# Designing a minibinder for a Variovorax DUF202 protein

The target is a DUF202 domain-containing protein from Variovorax.

Target sequence: MNAAEVLDAAPESVSGDPAEEYKGVCDFMRLYATLRFYQLALLLGTTGSIITALSSHAVRSSFARAELLKTGGLVISLAFLVMEFRSTTYWHRLRDRGNALAQQLRYLRFPTPSRWNPLTTSGAGFYLHAVVSALWLASLFLRLQPPA

Starting binder, 65 residues: MSKKIDDEFEKLVDDYENGDLEGFLKFFSLYLDVVINGNDSELKIAAKYLAKMFKALKKKYFKIF

Every structure and binding effect described here comes from computation, and none from laboratory measurement.

## Contacts with the target's R65 and R86

What would you expect from making Y31H, G38E and Y61M together in the binder?

Result: Expect much weaker binding; the starting design stays. Originally, Y31 and G38 hydrogen-bond to the target's L68 and R65, while Y61 lies against its M83 and R86. The variant cannot be placed reliably on the target, and no single substitution can be blamed.

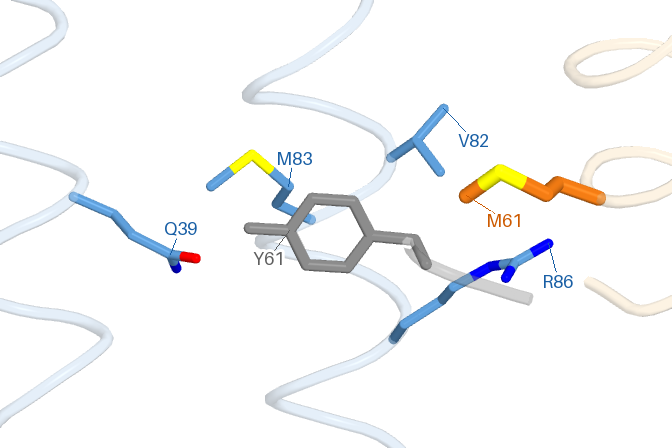
Y61M overlaid on the earlier pose near target V82, M83 and R86, with the old side chain gray, the new one orange and target residues blue. Dashes in these pictures mark polar contacts in a single prediction; some don't hold up in repeat predictions, and the text doesn't count them.

Consider L43E in helix 3. Does it raise, lower or preserve binding?

Result: It sharply lowers predicted binding and is dropped. L43 rests against the target's R65 and L68, whereas the glutamate variant has no dependable pose. Despite the nearby arginine, this spot probably needs a nonpolar side chain.

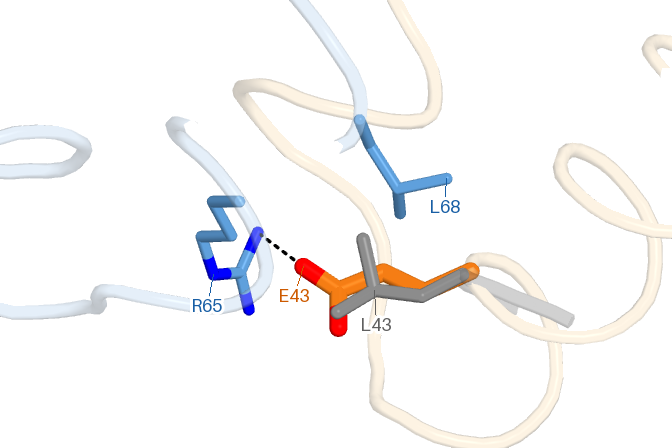
L43E beside target R65 and L68.

Does F62M, at the end of helix 3, make this a weaker binder?

Result: Not weaker, just equivalent in the prediction, so F62 stays. Methionine only grazes the target's R86, where the ring lay against it. A new contact between binder F54 and target A79 may compensate.

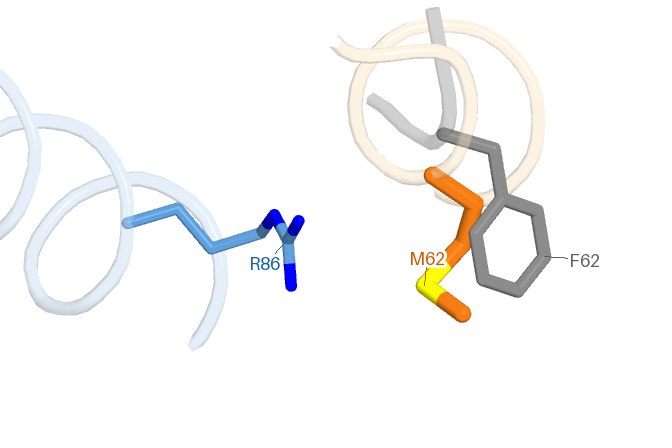
F62M beside target R86.

Would ordering I36V, in helix 2, give you a better binder?

Result: No, a predicted equivalent, which is not adopted. The shorter valine loses contact with the target's A53 but keeps the backbone hydrogen bond to R65, suggesting that the A53 contact is dispensable.

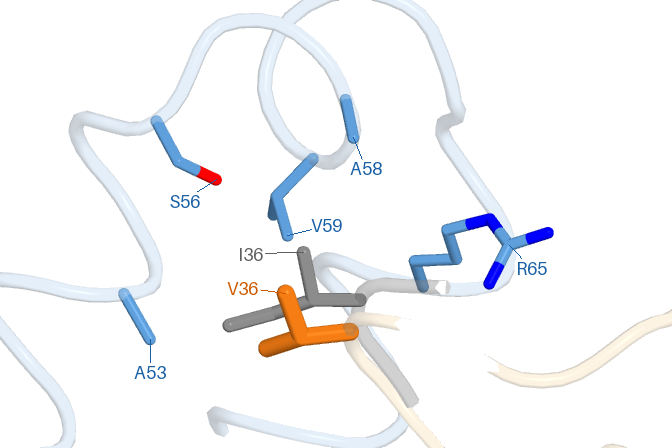
I36V near target A53, V59 and R65.

## Position 31 and the binder's C-terminal end

What is the expected affinity change for the Y31H, F54M and F65S variant?

Result: None to speak of; the starting design remains. Histidine preserves tyrosine's hydrogen bond to the backbone of target L68. Residue 54 trades target V75 for L78, and residue 65, in the tail, lets go of R86. New nonpolar contacts, including binder F24 with target F80, may offset that loss.

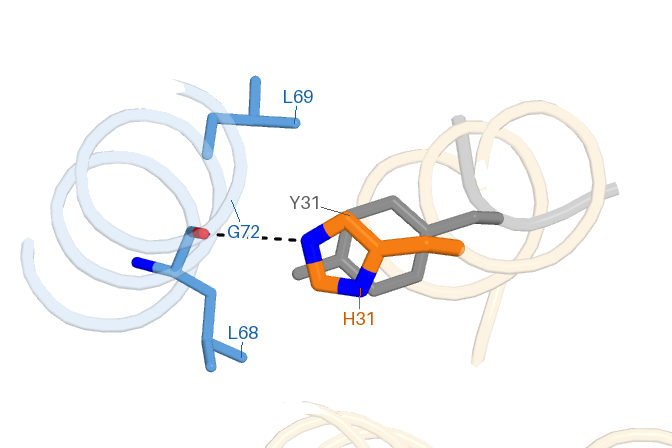
Y31H near target L68, L69 and G72.

What would you expect from K60V in helix 3?

Result: Expect stronger binding; this becomes the best design so far. Neither lysine nor valine holds a steady contact here, so local contacts do not explain the gain. The effect may be indirect, since binder F24 now meets target T46 and F80, and binder F54 meets A79.

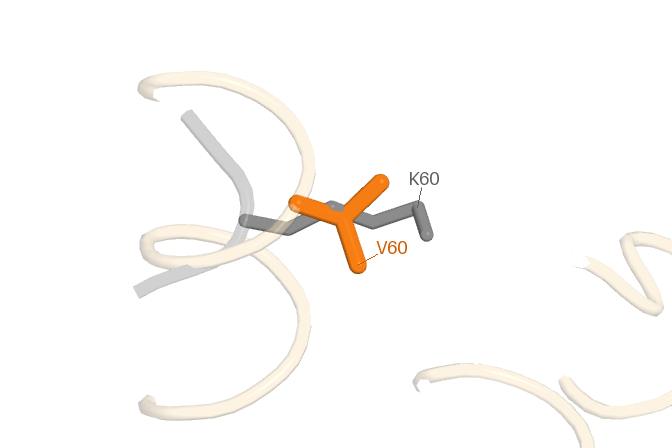
K60V, with no target residue close enough to draw.

Consider F62Y. Does it raise, lower or preserve binding?

Result: It preserves predicted binding and is not kept. Both rings lie against the target's R86, and the added hydroxyl brings no evident benefit.

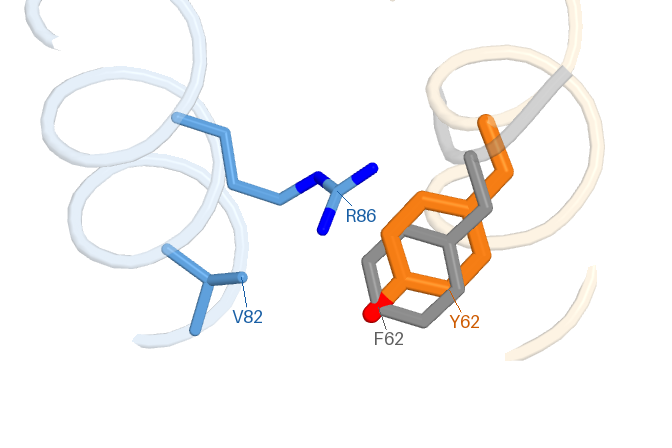
F62Y beside target V82 and R86.

Do Y31M, Y61A and F65Q together weaken the binder?

Result: Not weaker; stronger, in fact, by prediction, and all three carry forward. Methionine gives up tyrosine's contacts with target L68 and G72. Alanine keeps the M83 contact and adds V82 and a backbone hydrogen bond to R86. Residue 65 exchanges contacts with target Y32, R86, S87 and Y90 for a backbone hydrogen bond to Y32. Smaller side chains may let this end sit closer, but the credit cannot be divided.

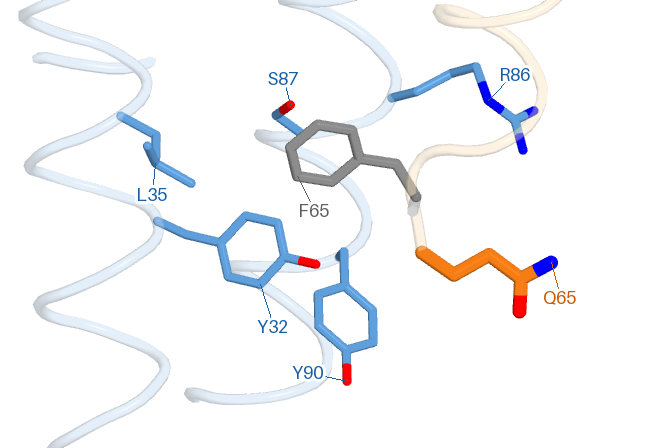
F65Q near target Y32, R86, S87 and Y90.

## The binder's two helices and tail

Would ordering L32I, in helix 2, give you a better binder?

Result: No, a far worse one is predicted, so L32 stays. Leucine only brushes the target's S49, I50, A53 and L69. Isoleucine settles against I50, but the binder shifts, and its A61 and F62 lose target R86. Branching near the backbone may alter how the helix sits.

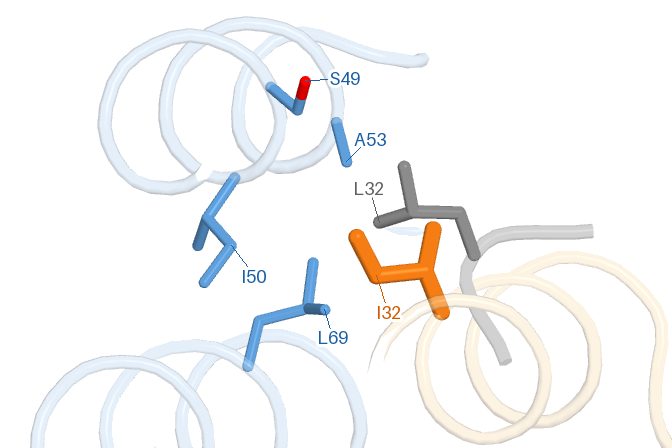
L32I among target S49, I50, A53 and L69.

What is the expected affinity change for A61Y?

Result: A large decrease; alanine stays. Tyrosine reaches target V82 and F85, giving up M83 and the backbone bond to R86. The pose moves, and binder F54 and F62 lose contacts too. Earlier designs accommodate this tyrosine, so its cost probably depends on the substitutions made since.

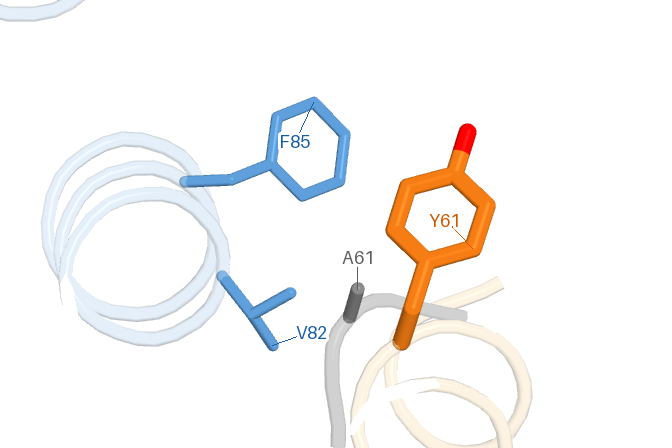
A61Y near target V82 and F85, with the old binder overlaid on the new pose.

What would you expect from combining V35F, L43E and L57M?

Result: Expect much weaker binding; none is retained. Beforehand, V35 nestles among target R65, L68 and L69, L43 touches R65, and L57 covers A79 and M83. Afterwards, no trustworthy pose emerges. L43E alone does the same in an earlier trial, so the other two cannot be judged.

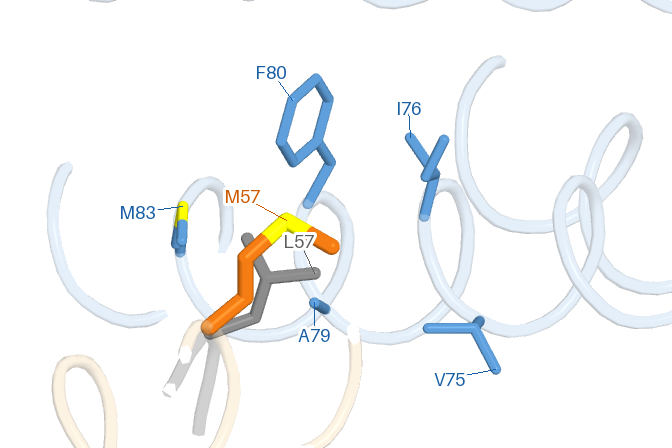
L57M overlaid on the earlier pose near target A79, F80 and M83.

Consider I64L in the tail. Does it raise, lower or preserve binding?

Result: It lowers predicted binding, so I64 stays. Isoleucine touches the target's M83, R86 and S87 and makes a backbone hydrogen bond to R86. Leucine sustains none of these, and binder L50 also loses target V75. With size unchanged, shape is the likely cause.

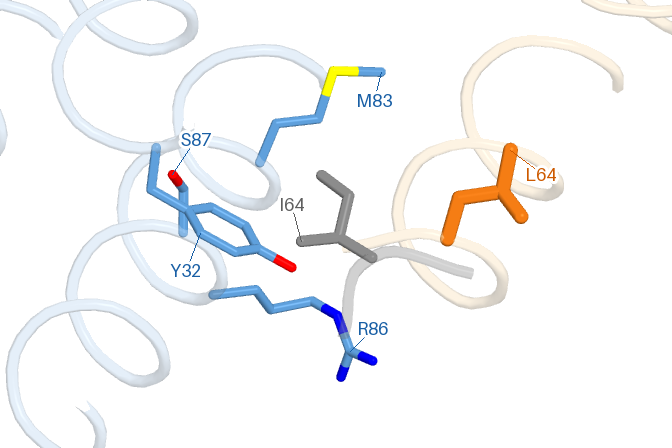
I64L near target M83, R86 and S87.

## The face of helix 2 and position 61

Does M31W make this a weaker binder?

Result: It is predicted to be stronger, and becomes the best design so far. Methionine has no lasting contact, whereas tryptophan spreads over target L68, L69 and G72. Glycine's lack of a side chain plausibly leaves room for the broad ring. Binder I36 also regains its backbone bond to target R65, lost with Y31M, Y61A and F65Q.

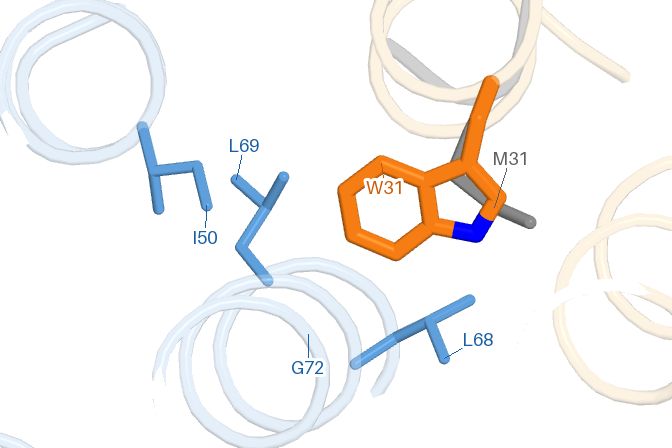
M31W near target L68, L69 and G72.

Would ordering F28H give you a better binder?

Result: No, an equivalent one by prediction, so F28 stays. Phenylalanine contacts the target's T46, S49, I50 and I76. Histidine loses I76 but hydrogen-bonds to S49, apparently an even trade on this partly polar patch.

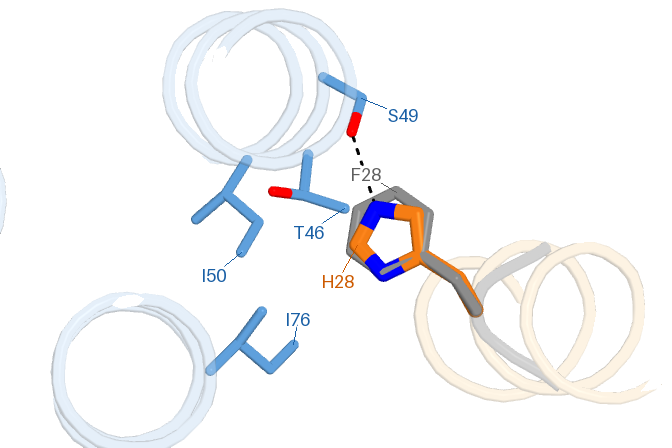
F28H among target T46, S49, I50 and I76.

What is the expected affinity change for L21P?

Result: Essentially none, and leucine remains. Its side-chain contact with the target's Y38 gives way to a backbone hydrogen bond with that residue. Proline often disrupts helices, but may be tolerated this near the start of helix 2.

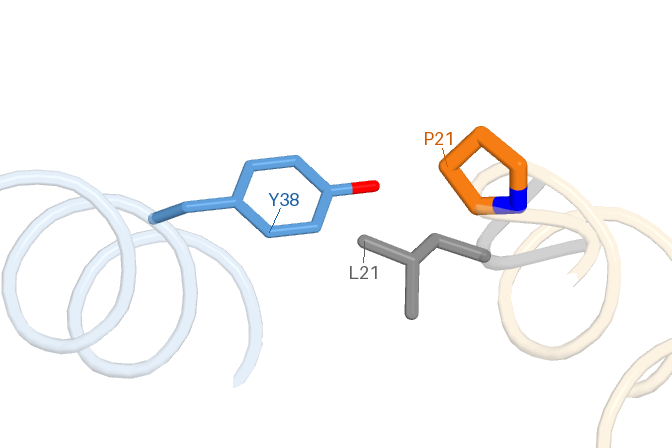
L21P beside target Y38.

What would you expect from I36V now that W31 is present?

Result: Expect roughly unchanged binding; I36 stays. Valine touches target V59 instead of A53 and again preserves the backbone bond to R65, which either side chain seems able to support.

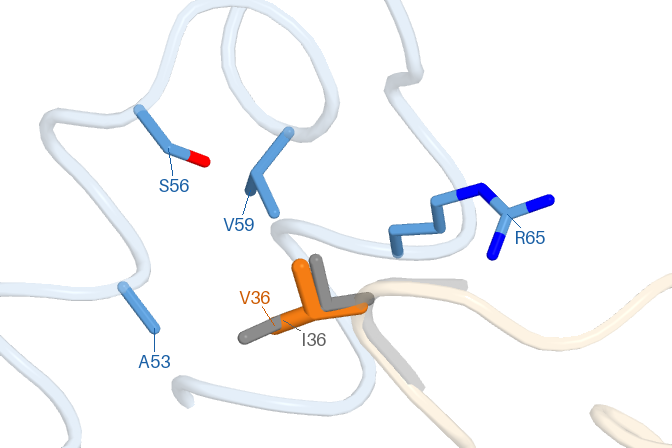
I36V near target A53, V59 and R65.

Consider A61Q. Does it raise, lower or preserve binding?

Result: It lowers predicted binding and is discarded. Glutamine still touches target M83 but loses the backbone bond to R86, while binder L57, V60 and I64 all lose M83. The longer side chain probably holds this end away from the target.

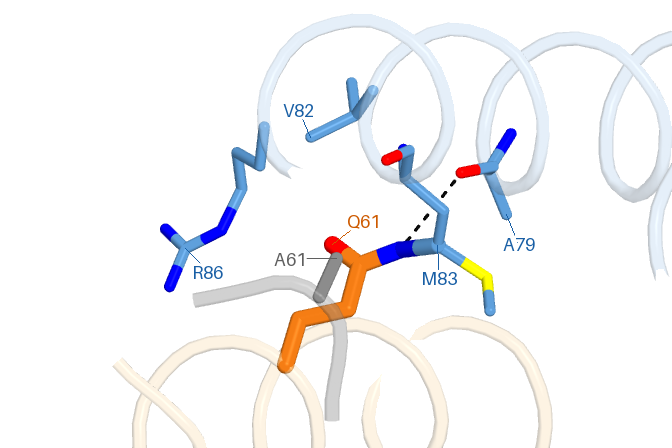
A61Q near target V82, M83 and R86.

## The whole interface

The best design overall comes from the M31W trial and differs from the start by Y31W, K60V, Y61A and F65Q. It is predicted to bind far better, with a confidently modelled interface.

Final sequence: MSKKIDDEFEKLVDDYENGDLEGFLKFFSLWLDVVINGNDSELKIAAKYLAKMFKALKKVAFKIQ

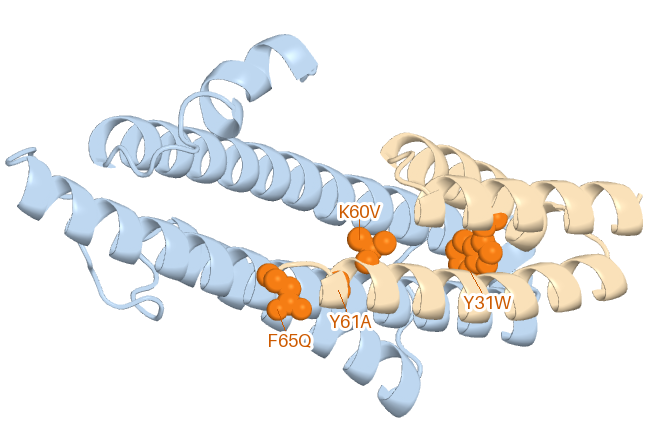
The final complex, with the target pale blue, the binder pale orange and side chains that differ from the start as orange spheres.

The predictions favor two largely nonpolar binder helices lying against the target's helices. On helix 2, they favor tryptophan at 31 over target L68, L69 and G72, with F24 and F28 covering T46 and I76. Position 28 also accepts histidine, 36 valine and 21 proline. On helix 3, binder L50, F54 and L57 follow target V75, A79 and M83, and valine at 60 is preferred to lysine.

Two target arginines hold the ends through backbone hydrogen bonds: R65 with binder V35, I36 and G38, and R86 with binder A61 and I64. Around them, the predictions favor leucine at 43, isoleucine at 64 and, with this tail, a small alanine at 61, while 62 accepts phenylalanine, tyrosine or methionine. They argue against glutamate at 43, against restoring bulk at 61, and against treating leucine and isoleucine as interchangeable at 32 or 64.